Student: The target is an FHA domain-containing protein from unclassified Acidobacteriota, or possibly one domain of it: MTITITVTKGGPSSPLVYQLTQARTSIGRAGGGADIEIDDPQVSALHCAVGVTQDMVRLCDLDSANGTYLNGERVEAAELEHLTEFCLGSTWLVVTIVPKHFNVSENSI

The starting binder is a nanobody: QVQLVESGGGLVQAGGSLRLSCAASGSTSNIVKNGWYRQAPGKERELVAAIFSDGEPIYYADSVKGRFTISRDNAKNTVYLQMNSLKPEDTAVYYCAARDKVTGERYWGQGTQVTVSS

Predicted complex (target, then binder):
Amino acid sequence: MTITITVTKGGPSSPLVYQLTQARTSIGRAGGGADIEIDDPQVSALHCAVGVTQDMVRLCDLDSANGTYLNGERVEAAELEHLTEFCLGSTWLVVTIVPKHFNVSENSI
Amino acid sequence: QVQLVESGGGLVQAGGSLRLSCAASGSTSNIVKNGWYRQAPGKERELVAAIFSDGEPIYYADSVKGRFTISRDNAKNTVYLQMNSLKPEDTAVYYCAARDKVTGERYWGQGTQVTVSS
Repeated sequence: MTITITVTKGGPSSPLVYQLTQARTSIGRAGGGADIEIDDPQVSALHCAVGVTQDMVRLCDLDSANGTYLNGERVEAAELEHLTEFCLGSTWLVVTIVPKHFNVSENSI
Repeated sequence: QVQLVESGGGLVQAGGSLRLSCAASGSTSNIVKNGWYRQAPGKERELVAAIFSDGEPIYYADSVKGRFTISRDNAKNTVYLQMNSLKPEDTAVYYCAARDKVTGERYWGQGTQVTVSS
């Protein structure tokens, strides 16, 4: 699978795109040492993590102060699908999940 | 309502190993994840490792990567922390935690002391 996280602060600024290359990727406030750093004071230093297995992408809150939100609902953990949106503080994130097999097939046309 | 009981702490020399256990009882069917935290005197509590209820690890703190392993035995409803190559800096009270996905409730054990002597 090719997995990206696109970070959009709620304004017209250009989004930042991160390709996930690890089994476990942490997300948190800038300066807190997480793998993906968010410039948002409402985000905890260690806010959540994204876990990648062969078949599955999962989001897990790591006891954040303000919570992790999927489709407007607070979640402790959830499976992510292609184009799932989630929110940390005032920051919106979108996951894209493209199977490598499908990538090869689509590109050959 | 969920009760968590930690065991396996104690005194060990640097370079040694300990295995912590966290046995869960009560209404555990909605637990989505478990974690191990530690708190040394005068320091803030820190997350050490976390695991999904299906046994897939979620997180390890940088200070313990390669030395500690979190695991789960679903048949015994028990979460483990295998701690190898222990250092004096690992001295702390270790707490097991669980989170219920339906209620949002977080449960803590009472803690187990780990002391690593040089």

Where do they meet?

Tutor: On target strands carrying Arg58 and Cys60, and loops carrying Leu46, Leu62, Asp63 and Glu76. The binder's CDR2 and framework Leu47 cover the nonpolar parts, its Asp54 pairs with Arg58, and its Lys33, Arg99 and Arg106 engage the acidic residues. Numbering is sequential along each chain, not by an antibody scheme. Every structure and binding effect here is computed, not measured.

Student: Each variant is compared with the best design so far, the template. What do F52M in CDR2 and R99K in CDR3 do?

Tutor: The variant ranks better and becomes the template. Phe52 lies against the target's Arg58 and Cys60, while Met52 keeps only Cys60. Lys99 retains the salt bridge to Glu76 but drops the one to Asp63. Those losses don't explain the gain.

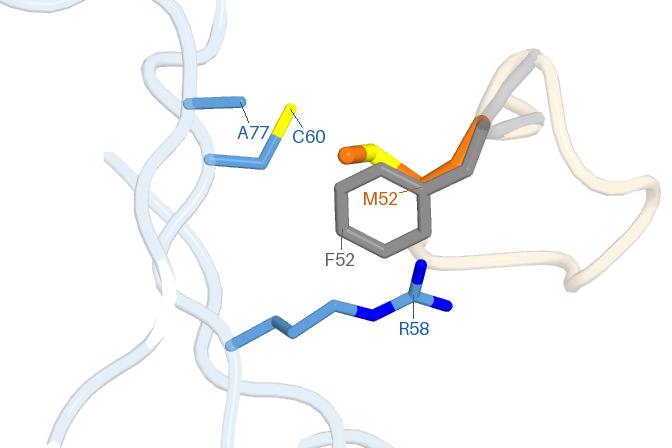
F52M beside target Arg58, Cys60 and Ala77, with the old side chain gray, the new one orange and target residues blue. Here and below, any dashes link polar atoms that lie close in one sampled model; a bond that most other predictions lack is treated as absent in the text.

Student: What about V32N in CDR1 with R106Y in CDR3?

Tutor: It ranks far worse, and the binder cannot be placed reliably. Val32 only grazes the target's Glu76 and Ala77, but Arg106 forms a salt bridge with Asp63. Tyrosine lacks that charge, which may be the larger cost.

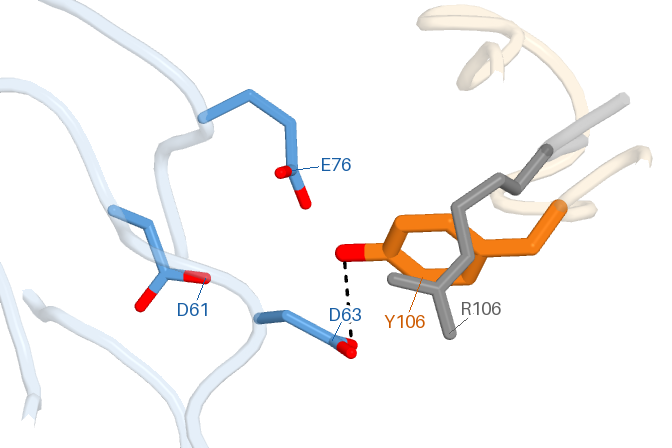
R106Y near target Asp61, Asp63 and Glu76.

Student: And M52Q with D54E, both in CDR2?

Tutor: Predicted binding is much weaker, with no dependable pose. Glutamine puts a polar amide where methionine meets the target's Cys60. Glutamate keeps the charge that pairs with Arg58 but is longer, so it may fit poorly.

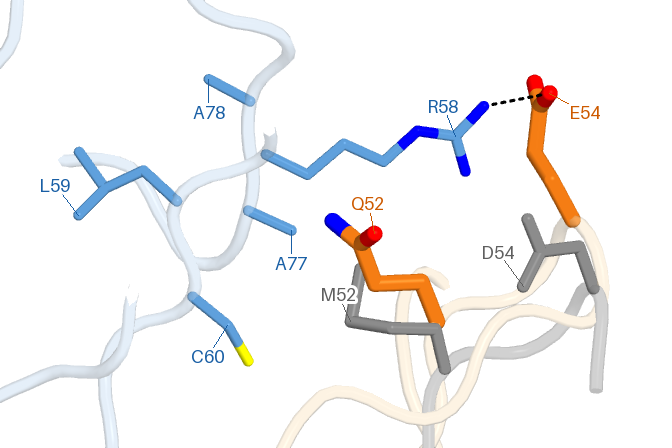
M52Q and D54E near target Arg58, Cys60 and Ala77.

Student: How do P57E and I58V fare in that loop?

Tutor: Far worse in rank, and the binder's position is uncertain. Pro57 just brushes the target's Arg24, but its rigid ring may shape CDR2. Valine also shortens the side chain resting on Cys60.

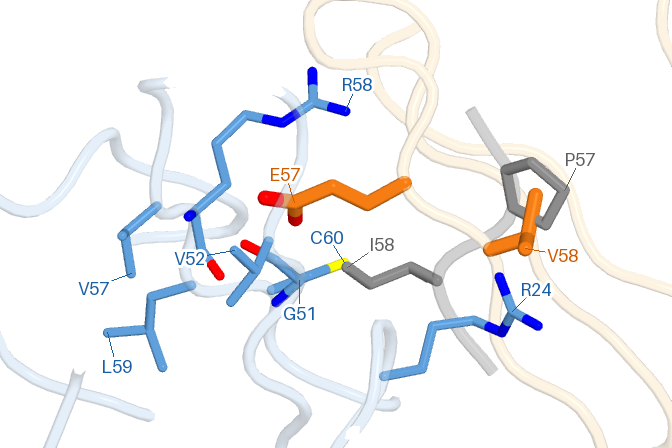
I58V and P57E, overlaid on the template's pose, near target Arg24, Arg58 and Cys60.

Student: Suppose we take P57D with K99Y.

Tutor: The modelled interaction gets much weaker, and no trustworthy pose emerges. The proline is gone again, and neutral tyrosine cannot replace Lys99's salt bridge to the target's Glu76. Either could be responsible.

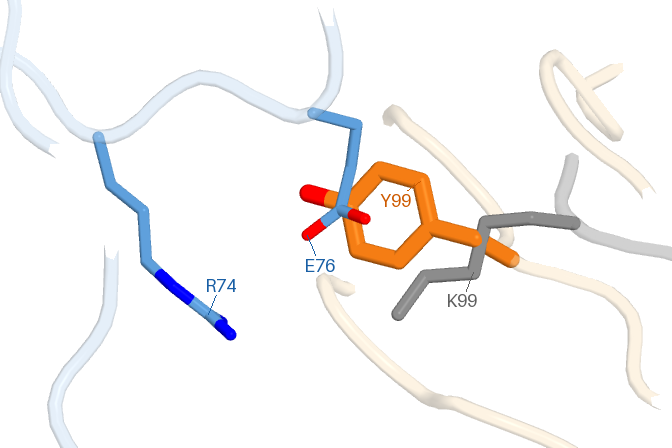
K99Y near target Arg74 and Glu76.

Student: What happens with S53R in CDR2 and G104R in CDR3?

Tutor: This variant is predicted to bind more tightly, so both mutations enter the template. Position 53 makes no lasting contact before or after. Gly104 makes none either, but Arg104 lies along the target's Arg74 and Glu76 and forms a salt bridge with the latter. That plausibly outweighs repulsion from Arg74.

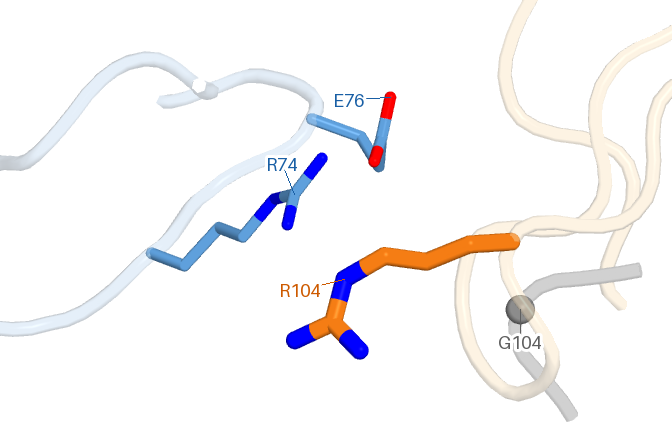
G104R near target Arg74 and Glu76.

Student: What of P57I with K99R?

Tutor: It ranks far worse. Ile57 rests against the target's Arg24, and Arg99 bridges to Asp63 and Glu76, as Lys99 does in this template. The binder's Lys33 and Glu56 gain salt bridges to Asp61 and Arg58, and its Ile58 reaches Leu62, though Glu56 leaves Thr53. These contacts don't account for the drop; losing proline's rigidity might.

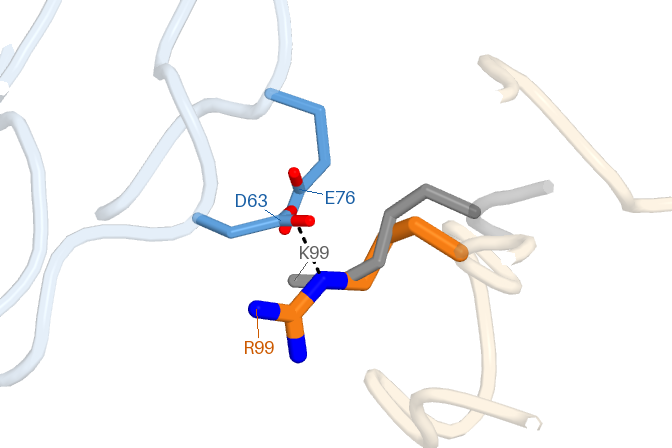
K99R near target Asp63 and Glu76.

Student: And A50G with D54L in CDR2?

Tutor: The variant is predicted to bind far more weakly, and its placement is unreliable. Leucine cannot form Asp54's salt bridge with the target's Arg58. Glycine removes a light touch on Leu62 and may loosen the backbone.

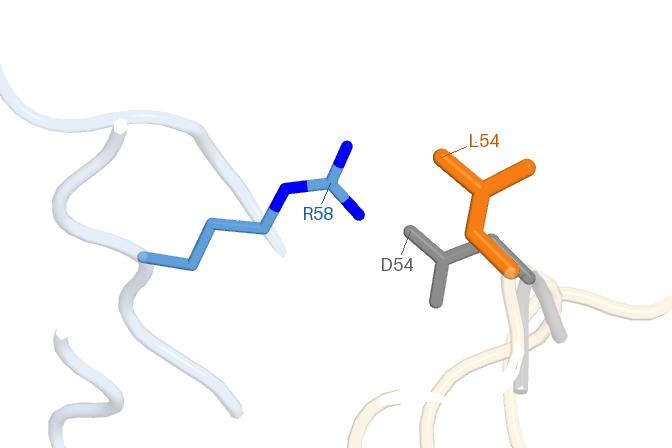
D54L near target Arg58.

Student: What if M52F and R104G restore those starting residues?

Tutor: The modelled interaction weakens sharply. Phe52 regains the target's Arg58 alongside Cys60, but Gly104 gives up Arg74 and Glu76. That suggests a side chain at 104 is valuable, though phenylalanine may share the blame.

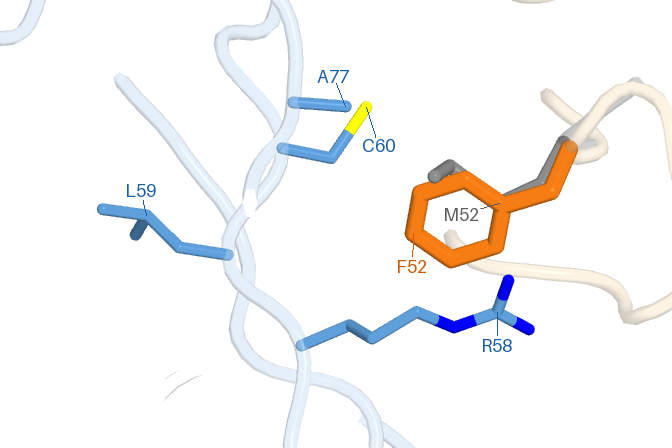
M52F near target Arg58, Cys60 and Ala77.

Student: How about D54G and I58S?

Tutor: They rank far worse together, leaving the pose unresolved. Glycine removes the charge facing the target's Arg58, and small, polar serine is probably a poor substitute for isoleucine against Cys60.

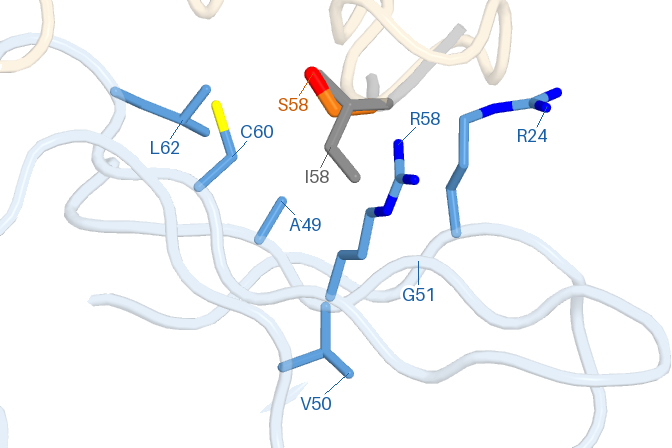
I58S near target Ala49, Cys60 and Leu62.

Student: What comes of K33T in CDR1 with R104H?

Tutor: The modelled interaction gets stronger, and this becomes the template. Thr33 sits against the target's Cys60, giving up lysine's salt bridge to Glu76 and hydrogen bond to the Asp61 backbone. His104 still lies along Arg74 and Glu76, now hydrogen bonding to Glu76. Being mostly neutral, it may suit Arg74 better. The gain comes even though the binder's Tyr37 loses Asp63, Met52 loses Cys60, and Lys99 nears the positive Arg74.

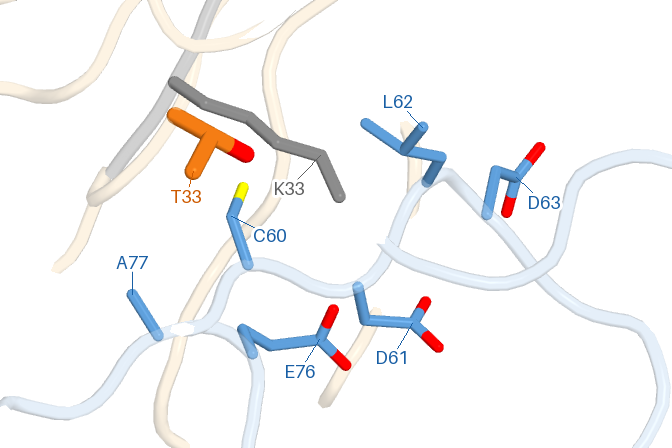
K33T near target Cys60, Asp61 and Glu76.

Student: And D54T with P57D?

Tutor: This pair ranks far worse and yields no convincing pose. Threonine has no charge to offer the target's Arg58, and aspartate cannot constrain the loop as proline does.

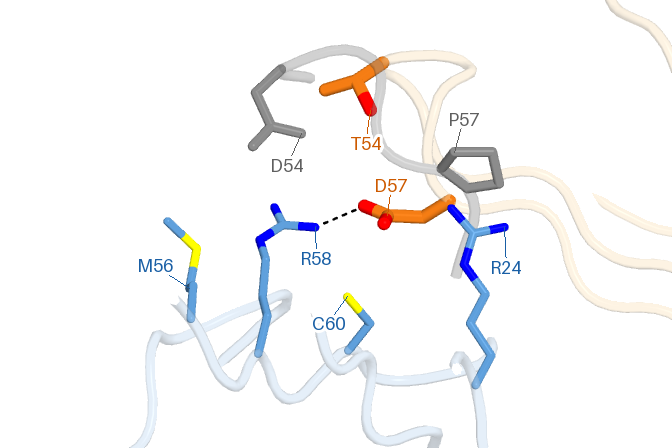
P57D and D54T near target Arg24, Arg58 and Cys60.

Student: What do D54N and Y59D do in CDR2?

Tutor: Predicted binding weakens greatly, with the binder's position in doubt. Asparagine has aspartate's shape without its charge. Tyr59 covers the target's Ser26, Leu46 and Leu62, a largely nonpolar patch that probably suits a short acid poorly.

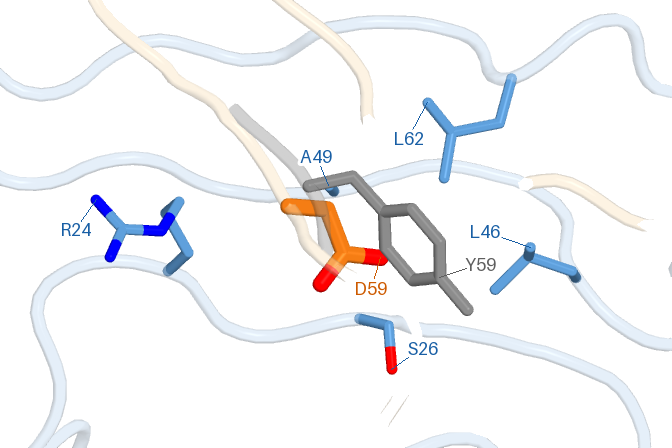
Y59D, overlaid on the template's pose, near target Ser26, Leu46 and Leu62.

Student: How does S29F in CDR1 do with H104Y?

Tutor: It ranks far worse. Neither residue at 29 holds a contact. Tyr104 still lies against the target's Arg74 and Glu76 but lacks histidine's hydrogen bond, which may matter more than the binder's Lys101 newly touching Glu76.

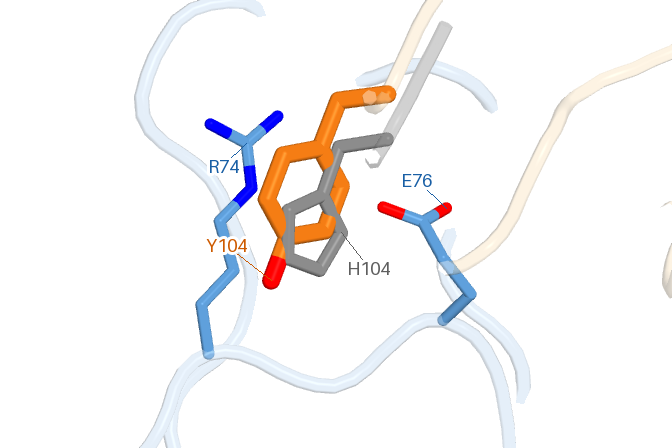
H104Y near target Arg74 and Glu76.

Student: And S29F with T33K?

Tutor: The variant is predicted to bind more weakly. Phe29 again finds no steady partner. Lys33 keeps the target's Cys60, hydrogen bonds to the Asp61 backbone and forms salt bridges with Asp61 and Glu76. The contacts don't explain the decline, and either mutation could cause it.

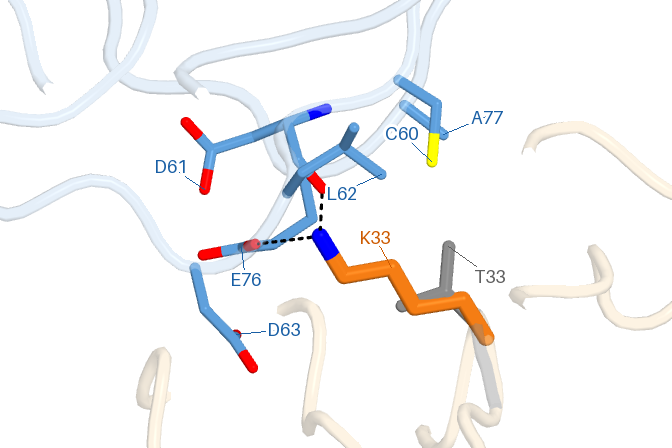
T33K near target Cys60, Asp61 and Glu76.

Student: What about T33R with H104Y?

Tutor: The modelled interaction becomes far weaker. Arg33 keeps the target's Cys60 and adds Leu62 and the Asp61 backbone, while the binder's Met52 shifts from Arg58 to Cys60. Glu76 loses both the hydrogen bond from 104 and the salt bridge from Lys99, a likely cost.

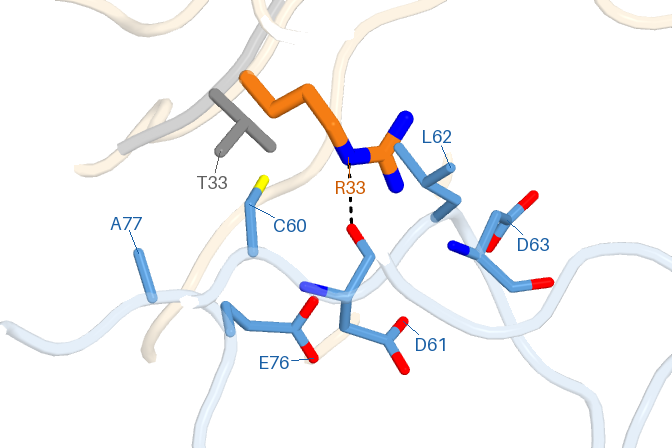
T33R near target Cys60, Asp61 and Leu62.

Student: Which design is best overall?

Tutor: The template carrying K33T, F52M, S53R, R99K and G104H. It ranks far better than the start, and its interface is predicted with confidence: QVQLVESGGGLVQAGGSLRLSCAASGSTSNIVTNGWYRQAPGKERELVAAIMRDGEPIYYADSVKGRFTISRDNAKNTVYLQMNSLKPEDTAVYYCAAKDKVTHERYWGQGTQVTVSS

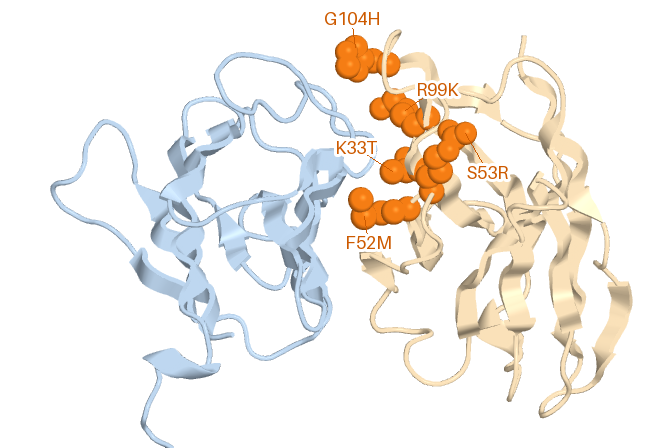
The final complex, with the target pale blue, the binder pale orange and side chains differing from the start as orange spheres.

Student: So what does this target want from a binder?

Tutor: The predictions favor nonpolar cover beside well-placed charges. The binder's Leu47 and Tyr59 cover the target's Leu46 and Leu62, Ile58 covers Ala49 and Cys60, and compact Thr33 also meets Cys60. The target's Arg58 takes methionine at 52 and a short acid at 54. Its acidic Asp61, Asp63 and Glu76 take lysine at 99, with arginine at 106 also pairing with Asp63. Where Glu76 adjoins Arg74, the predictions favor histidine at 104, which can hydrogen bond without a full positive charge.

They argue against replacing Asp54 or Pro57, shrinking Ile58, making 59 acidic, putting tyrosine at 99, 104 or 106, and returning a long basic side chain to 33. Since mutations come in pairs, each preference is an inference, and extra salt bridges alone do not ensure a better rank.